Interviewer: The target is human myoferlin, with this sequence: IDPFTADAGHTEFTDEVYQNESRYPGGDWKPAEDTYTDANGDKAASPSELTCPPGWEWEDDAWSYDINRAVDEKGWEYGITIPPDHKPKSWVAAEKMYHTHRRRRLVRKRKKDLTQTASSTAR

The starting minibinder is: MKYLEILRKFLSEEKIKKLVEYYKKNIKNPEIKNFSEEKLEAFAKAMVILQFVYNVDEGEISEEELEELEKMLSEYFKDDPELKEEFLEVLRNR

Designer: All structures and binding changes here are computed by a prediction model, not measured.

Interviewer: The first candidate edits the binder's Asn29 to Gln, Phe52 to Asn and Glu86 to Arg. What do the original residues touch?

Designer: On the target, Asn29 rests against Gly26, Phe52 grazes Ile82 and Glu86 meets Tyr98. The candidate scores far below the starting design and has no reliable pose, so the loss can't be assigned to one edit.

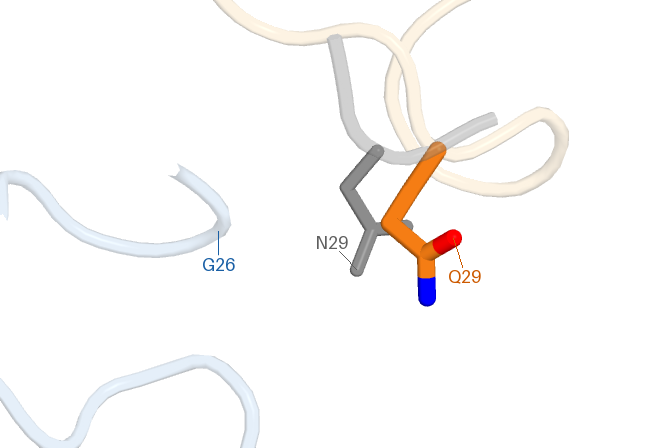
Asn29 to Gln near target Gly26, overlaid on the earlier pose, with the old side chain gray, the new one orange and target residues blue. Throughout, dashed lines are the polar contacts of just the one model drawn; the text counts only contacts that most of the models share.

Interviewer: What about Phe87 to His?

Designer: The binder's Phe87 lies against target Tyr98. With histidine it is much less likely to bind, by the model, and no dependable pose emerges. A smaller, more polar ring probably suits this aromatic contact poorly.

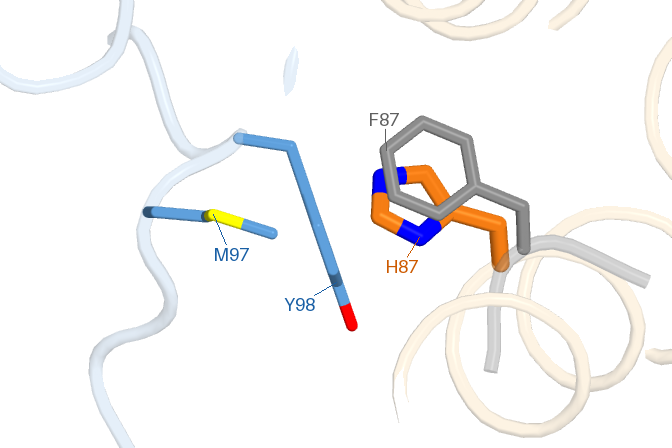
Phe87 to His, overlaid on the earlier pose, with target Met97 and Tyr98.

Interviewer: Suppose the binder takes Tyr23 to Phe, Tyr54 to His and Leu83 to Arg.

Designer: The originals contact target Pro25, Ile80 and, faintly, Met97, respectively. This is a poorer predicted binder, with uncertain placement. Histidine and arginine bring polarity beside greasy side chains, which may hurt, but the effects can't be separated.

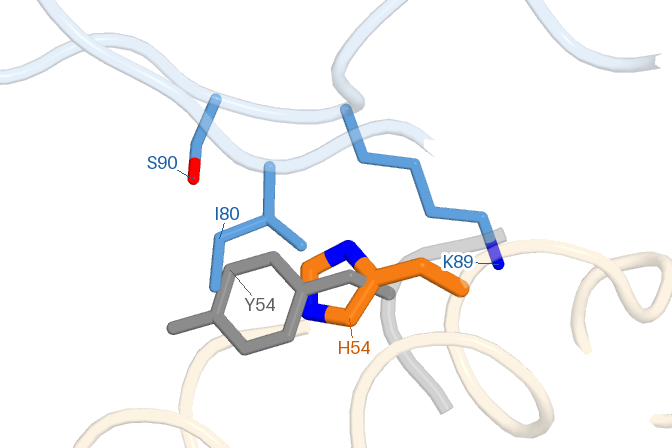
Tyr54 to His with target Ile80, Lys89 and Ser90.

Interviewer: And Phe43 to Trp, Leu50 to Met and Phe52 to Leu, all in one binder helix?

Designer: Phe43 contacts target Pro25 and Met97, while Leu50 brushes Ile80 and Phe52 brushes Ile82. Predicted binding is much weaker, with no trustworthy pose. All three stay hydrophobic, so greasiness alone seems insufficient.

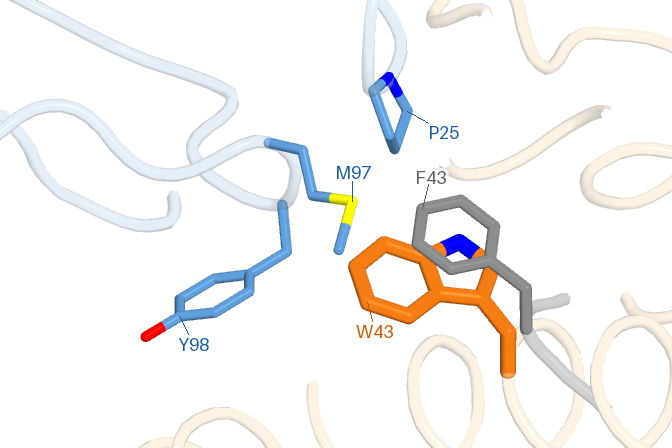
Phe43 to Trp with target Pro25, Met97 and Tyr98.

Interviewer: How does Phe43 to Tyr fare alone?

Designer: That is again the binder ring bridging target Pro25 and Met97. The candidate scores below the parent sequence, still the starting design, and the model can't place it confidently. The added hydroxyl may be awkward to accommodate in a nonpolar spot.

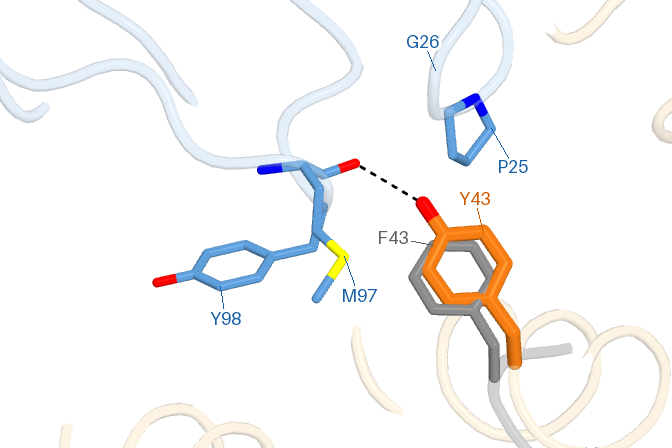
Phe43 to Tyr with target Pro25, Gly26, Met97 and Tyr98.

Interviewer: What happens with Tyr22 to Glu?

Designer: Tyr22, on the binder's second helix, leans on target Tyr24. The candidate is a far poorer predicted binder and lacks a credible pose. A charged carboxylate is probably a bad substitute for nonpolar surface against that ring.

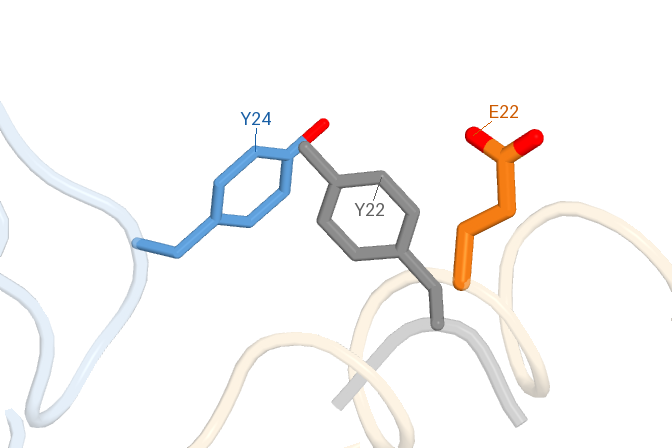
Tyr22 to Glu beside target Tyr24.

Interviewer: Back at the binder residue touching target Pro25 and Met97, what about Phe43 to Ile?

Designer: It is predicted to bind more weakly. Ile43 keeps Met97 but loses Pro25, and the pose moves. Some contacts form elsewhere, but the binder's Asn29 leaves target Gly26 and its Gln51 loses a hydrogen bond to the target's Thr81 backbone. Phenylalanine seems to offer reach without polarity.

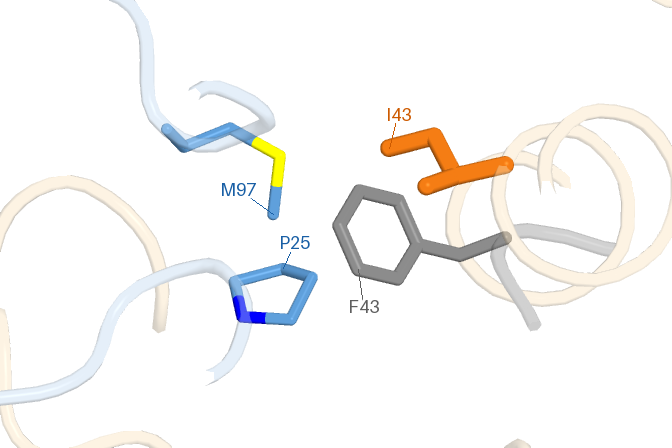
Phe43 to Ile with target Pro25 and Met97.

Interviewer: And Tyr22 to Ile, at the contact with target Tyr24?

Designer: This one scores above the parent sequence and takes its place. Ile22 still touches Tyr24. The binder's Lys28 and Asn29 gain backbone hydrogen bonds to target Gly26, and its Phe52 settles onto target Ile82. A compact hydrophobic side chain may let the neighboring loop sit closer.

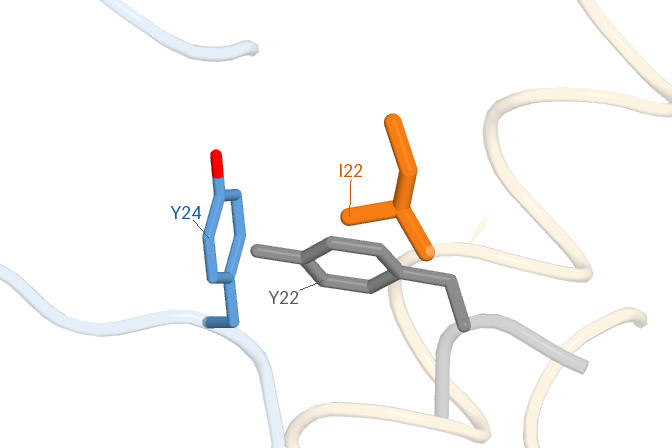
Tyr22 to Ile beside target Tyr24.

Interviewer: With Ile22 carried forward, what does Tyr23 to Leu do?

Designer: The binder's Tyr23 now covers target Tyr24 and Pro25. The candidate is less likely to bind, by the model. Leu23 holds only Pro25, and the binder also loses Gln51's packing on target Ile80 and Phe52's on Ile82. The broad ring apparently spans more of this loop.

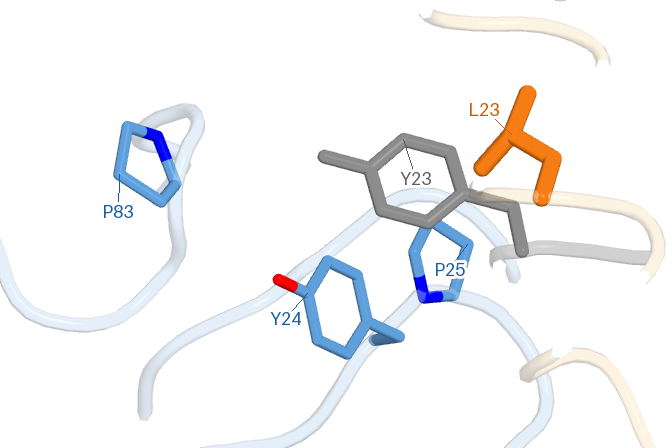
Tyr23 to Leu with target Tyr24, Pro25 and Pro83.

Interviewer: What about Gln51 to Tyr?

Designer: The binder's Gln51 lies along target Ile80, Thr81 and Ile82, hydrogen bonding to the Thr81 backbone. Tyrosine scores far below the parent sequence. It loses that bond and Ile80, the pose shifts, and the backbone bonds to target Gly26 disappear. A rigid ring probably can't follow the loop as a flexible amide does.

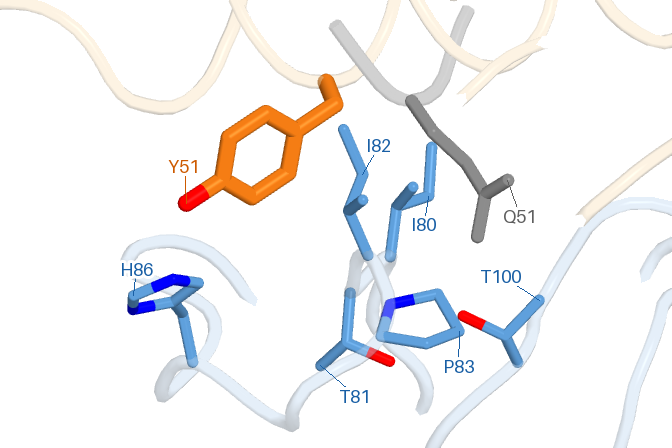
Gln51 to Tyr with target Ile80, Thr81, Ile82 and Thr100.

Interviewer: Take Ile22 to Tyr, Phe52 to Leu and Glu86 to Gln together.

Designer: These binder residues touch target Tyr24, Ile82 and Lys96 respectively, the last through a salt bridge. The candidate is predicted to bind much more weakly, with no settled pose. It undoes a helpful edit, removes a ring and neutralizes a charge, any of which could contribute.

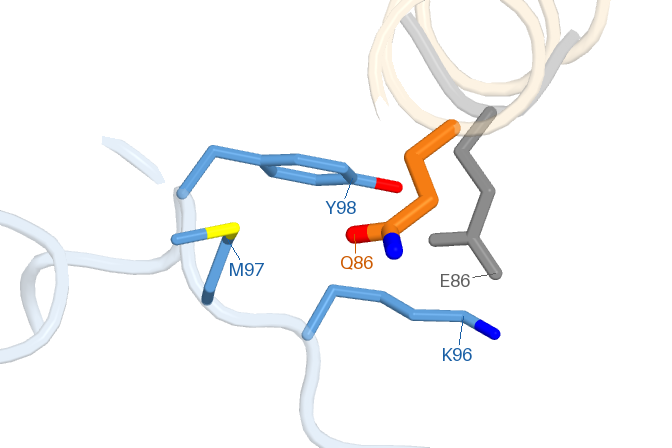
Glu86 to Gln with target Lys96, Met97 and Tyr98.

Interviewer: How about Phe43 to Asn, Phe52 to Trp and Asn55 to Asp?

Designer: Phe43 bridges target Pro25 and Met97, and Phe52 touches Ile82. Asn55 also touches Ile82 and hydrogen bonds with target Ile80 and Lys89. The result is a far poorer predicted binder that the model can't position reliably. Losing Phe43 is a plausible cause, though it isn't isolated here.

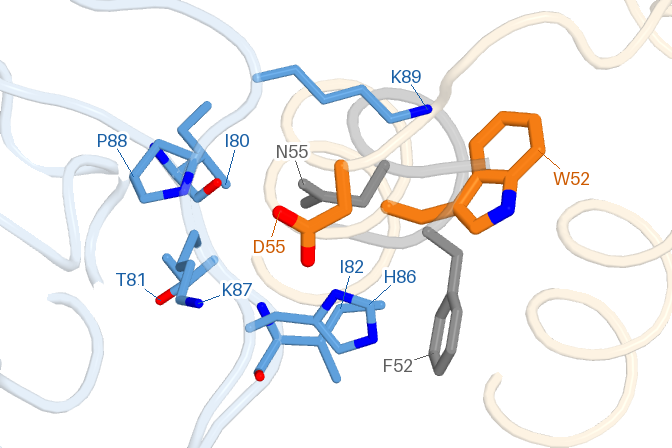
Asn55 to Asp and Phe52 to Trp, overlaid on the earlier pose, near target Ile80, Thr81, Ile82 and Lys89.

Interviewer: What if the binder's contact with target Tyr24 changes from Ile22 to Ala?

Designer: It becomes much less likely to bind, by the model, and the pose is unresolved. Given how tyrosine, glutamate and isoleucine fare, the position seems to need substantial nonpolar surface, more than a methyl group supplies.

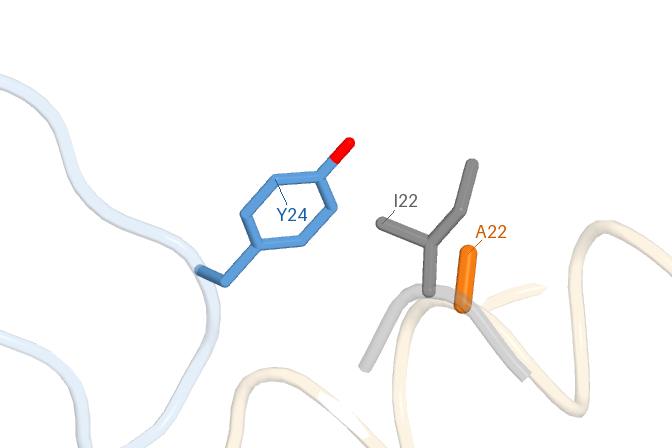
Ile22 to Ala beside target Tyr24.

Interviewer: And Glu86 to Asp?

Designer: The binder's Glu86 both lies against target Lys96 and forms a salt bridge with it. Aspartate scores far below the parent sequence. The bridge survives, but the packing goes, as does binder Leu50's contact with target Tyr98. Length appears to matter besides charge, though the contacts hardly explain so large a drop.

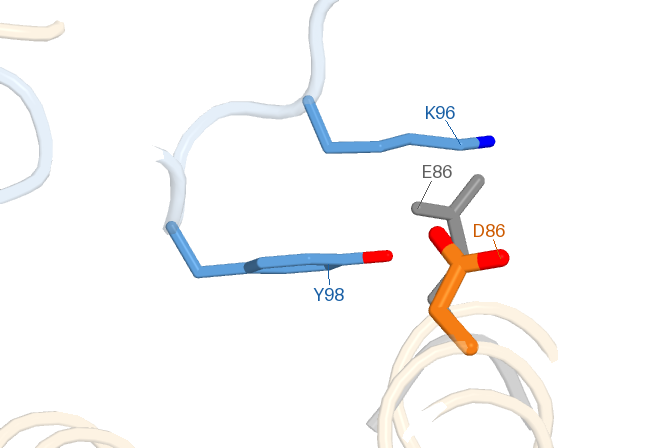
Glu86 to Asp with target Lys96 and Tyr98.

Interviewer: One helical turn along, what about Val90 to Ala?

Designer: The binder's Val90 sits against target Tyr98. The candidate scores about level with the parent sequence, which keeps valine. Ala90 still reaches Tyr98, so a small side chain seems sufficient.

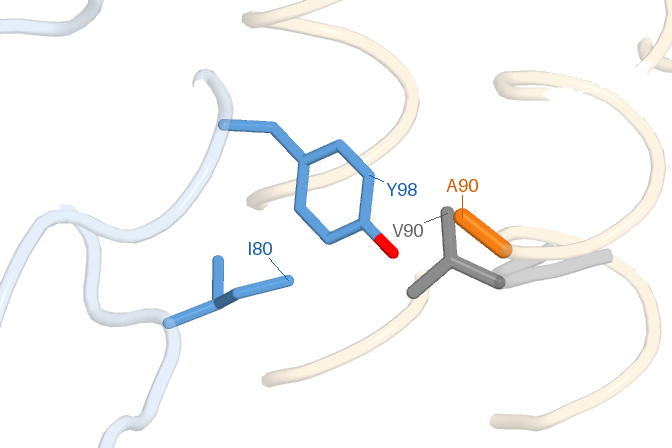
Val90 to Ala with target Ile80 and Tyr98.

Interviewer: What does Glu58 to Asp do?

Designer: Glu58, in a binder loop, has no consistent target contact. With aspartate the design is predicted to bind more tightly and becomes the parent sequence. Asp58 forms a salt bridge with target Lys89, although binder Asn55 loses its bond to that lysine and Phe52 leaves target Ile82. The shorter side chain may hold its charge in a better position.

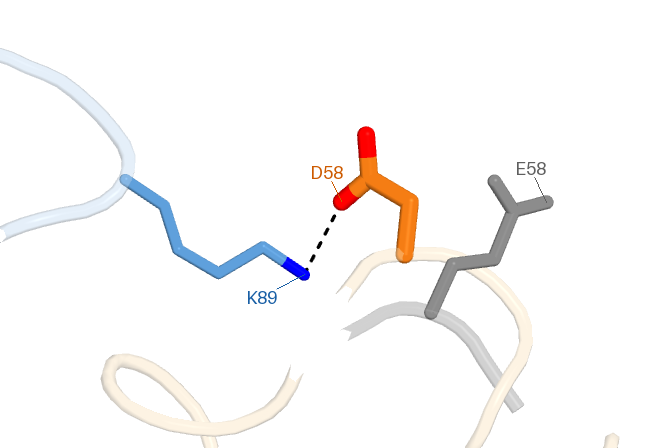
Glu58 to Asp near target Lys89, with the old binder overlaid on the new pose.

Interviewer: On top of that, the binder takes Ile27 to Ala, Met47 to Val and Asp57 to Pro.

Designer: Ile27 skims target Pro25, Gly26 and Gly27, Met47 presses on Pro25 and Tyr98, and Asp57 grazes Lys89. The candidate is a better predicted binder, and all three edits are carried forward. Ala27 and Val47 touch the target only lightly, and Pro57 has no lasting contact. Binder Glu31, Ile32 and Phe43 gain target Met97, Pro25 and Tyr98 respectively, while Gln51 and Asn55 leave Ile82 and Gln51 loses its Thr81 bond. Smaller side chains may let neighbors close in, and proline may stiffen the loop, but no edit earns individual credit.

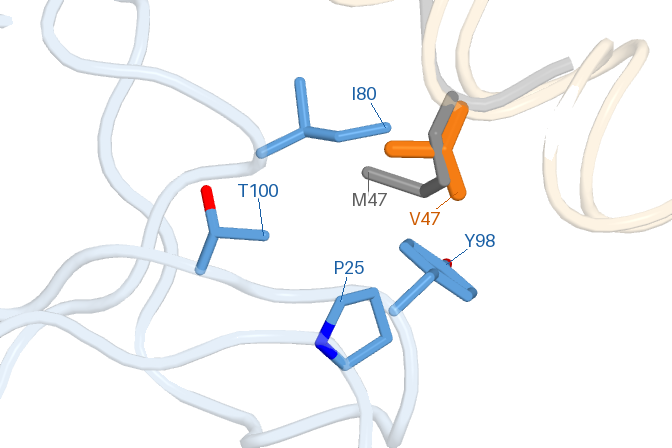
Met47 to Val with target Pro25, Ile80, Tyr98 and Thr100.

Interviewer: What about Val56 to Thr?

Designer: Val56 is a binder loop residue without a regular target partner. Predicted binding is essentially unchanged, so the edit isn't kept. Thr56 finds no partner either, and a new contact between binder Asn55 and target Thr81 brings no evident gain.

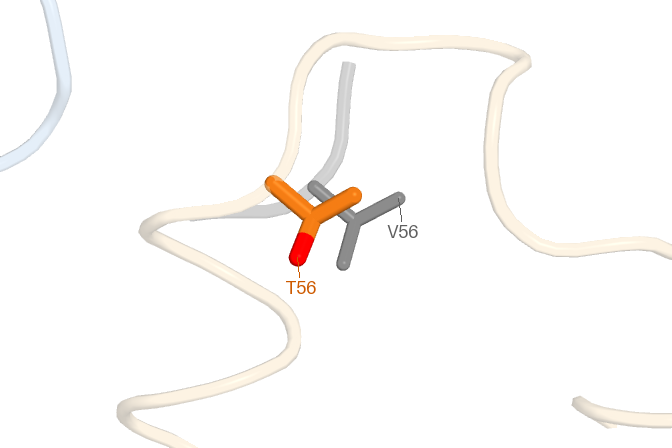
Val56 to Thr, with no target residue close enough to draw.

Interviewer: And Lys45 to Arg?

Designer: Lys45 is on the same binder helix as Phe43 but doesn't steadily touch the target. The candidate scores about the same, and the parent sequence stands. Arginine also stays clear, which probably explains why exchanging positive charges matters so little.

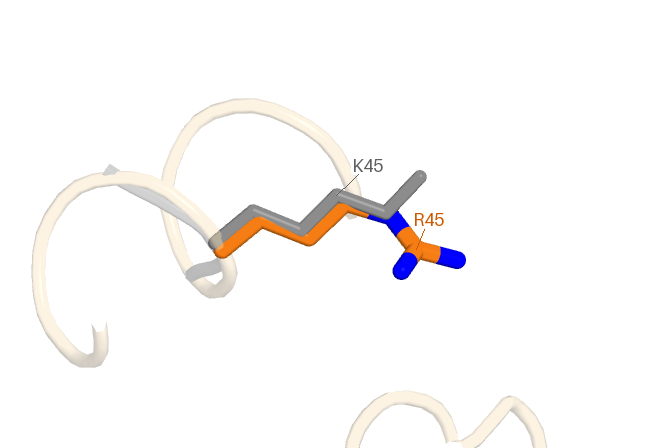
Lys45 to Arg, with no target residue near enough to show.

Interviewer: Which design is best overall?

Designer: The one combining Tyr22 to Ile, Ile27 to Ala, Met47 to Val, Asp57 to Pro and Glu58 to Asp. It scores far above the start, with a confidently predicted interface: MKYLEILRKFLSEEKIKKLVEIYKKNAKNPEIKNFSEEKLEAFAKAVVILQFVYNVPDGEISEEELEELEKMLSEYFKDDPELKEEFLEVLRNR

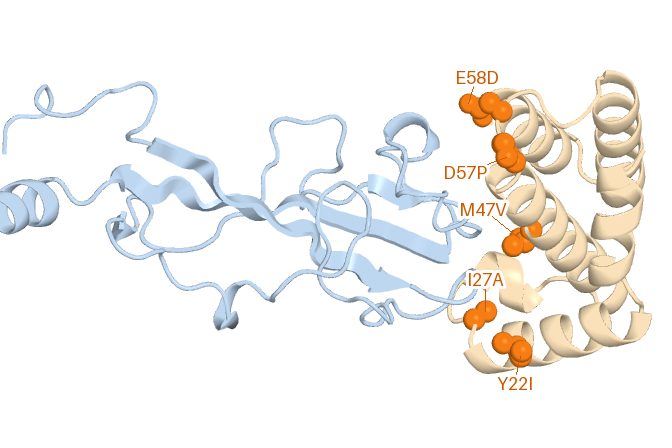
The final complex, with the target pale blue, the binder pale orange and side chains that differ from the start as orange spheres.

Interviewer: So what does this target want from a binder?

Designer: The predictions favor nonpolar cover for the target's loops around Tyr24, Pro25, Met97 and Tyr98. On the binder, that means a medium hydrophobe such as isoleucine at 22, a broad ring at 23, and phenylalanine at 43 and 87, while 90 can be small. The backbone of binder residues 28 and 29 hydrogen bonds with target Gly26.

Along target Ile80 and Thr81, they favor a flexible hydrogen-bonding glutamine at binder position 51, supported in the final model by Leu50, Tyr54 and Asn55. The target's lysines take acids of particular lengths: binder Asp58 for Lys87 and Lys89, and Glu86 for Lys96.

The predictions disfavor glutamate or alanine at binder position 22, leucine at 23, tyrosine or isoleucine at 43, a bulky ring at 51, aspartate at 86 and histidine at 87. Conservative edits at 45 and 56, which lack target contacts, make little predicted difference.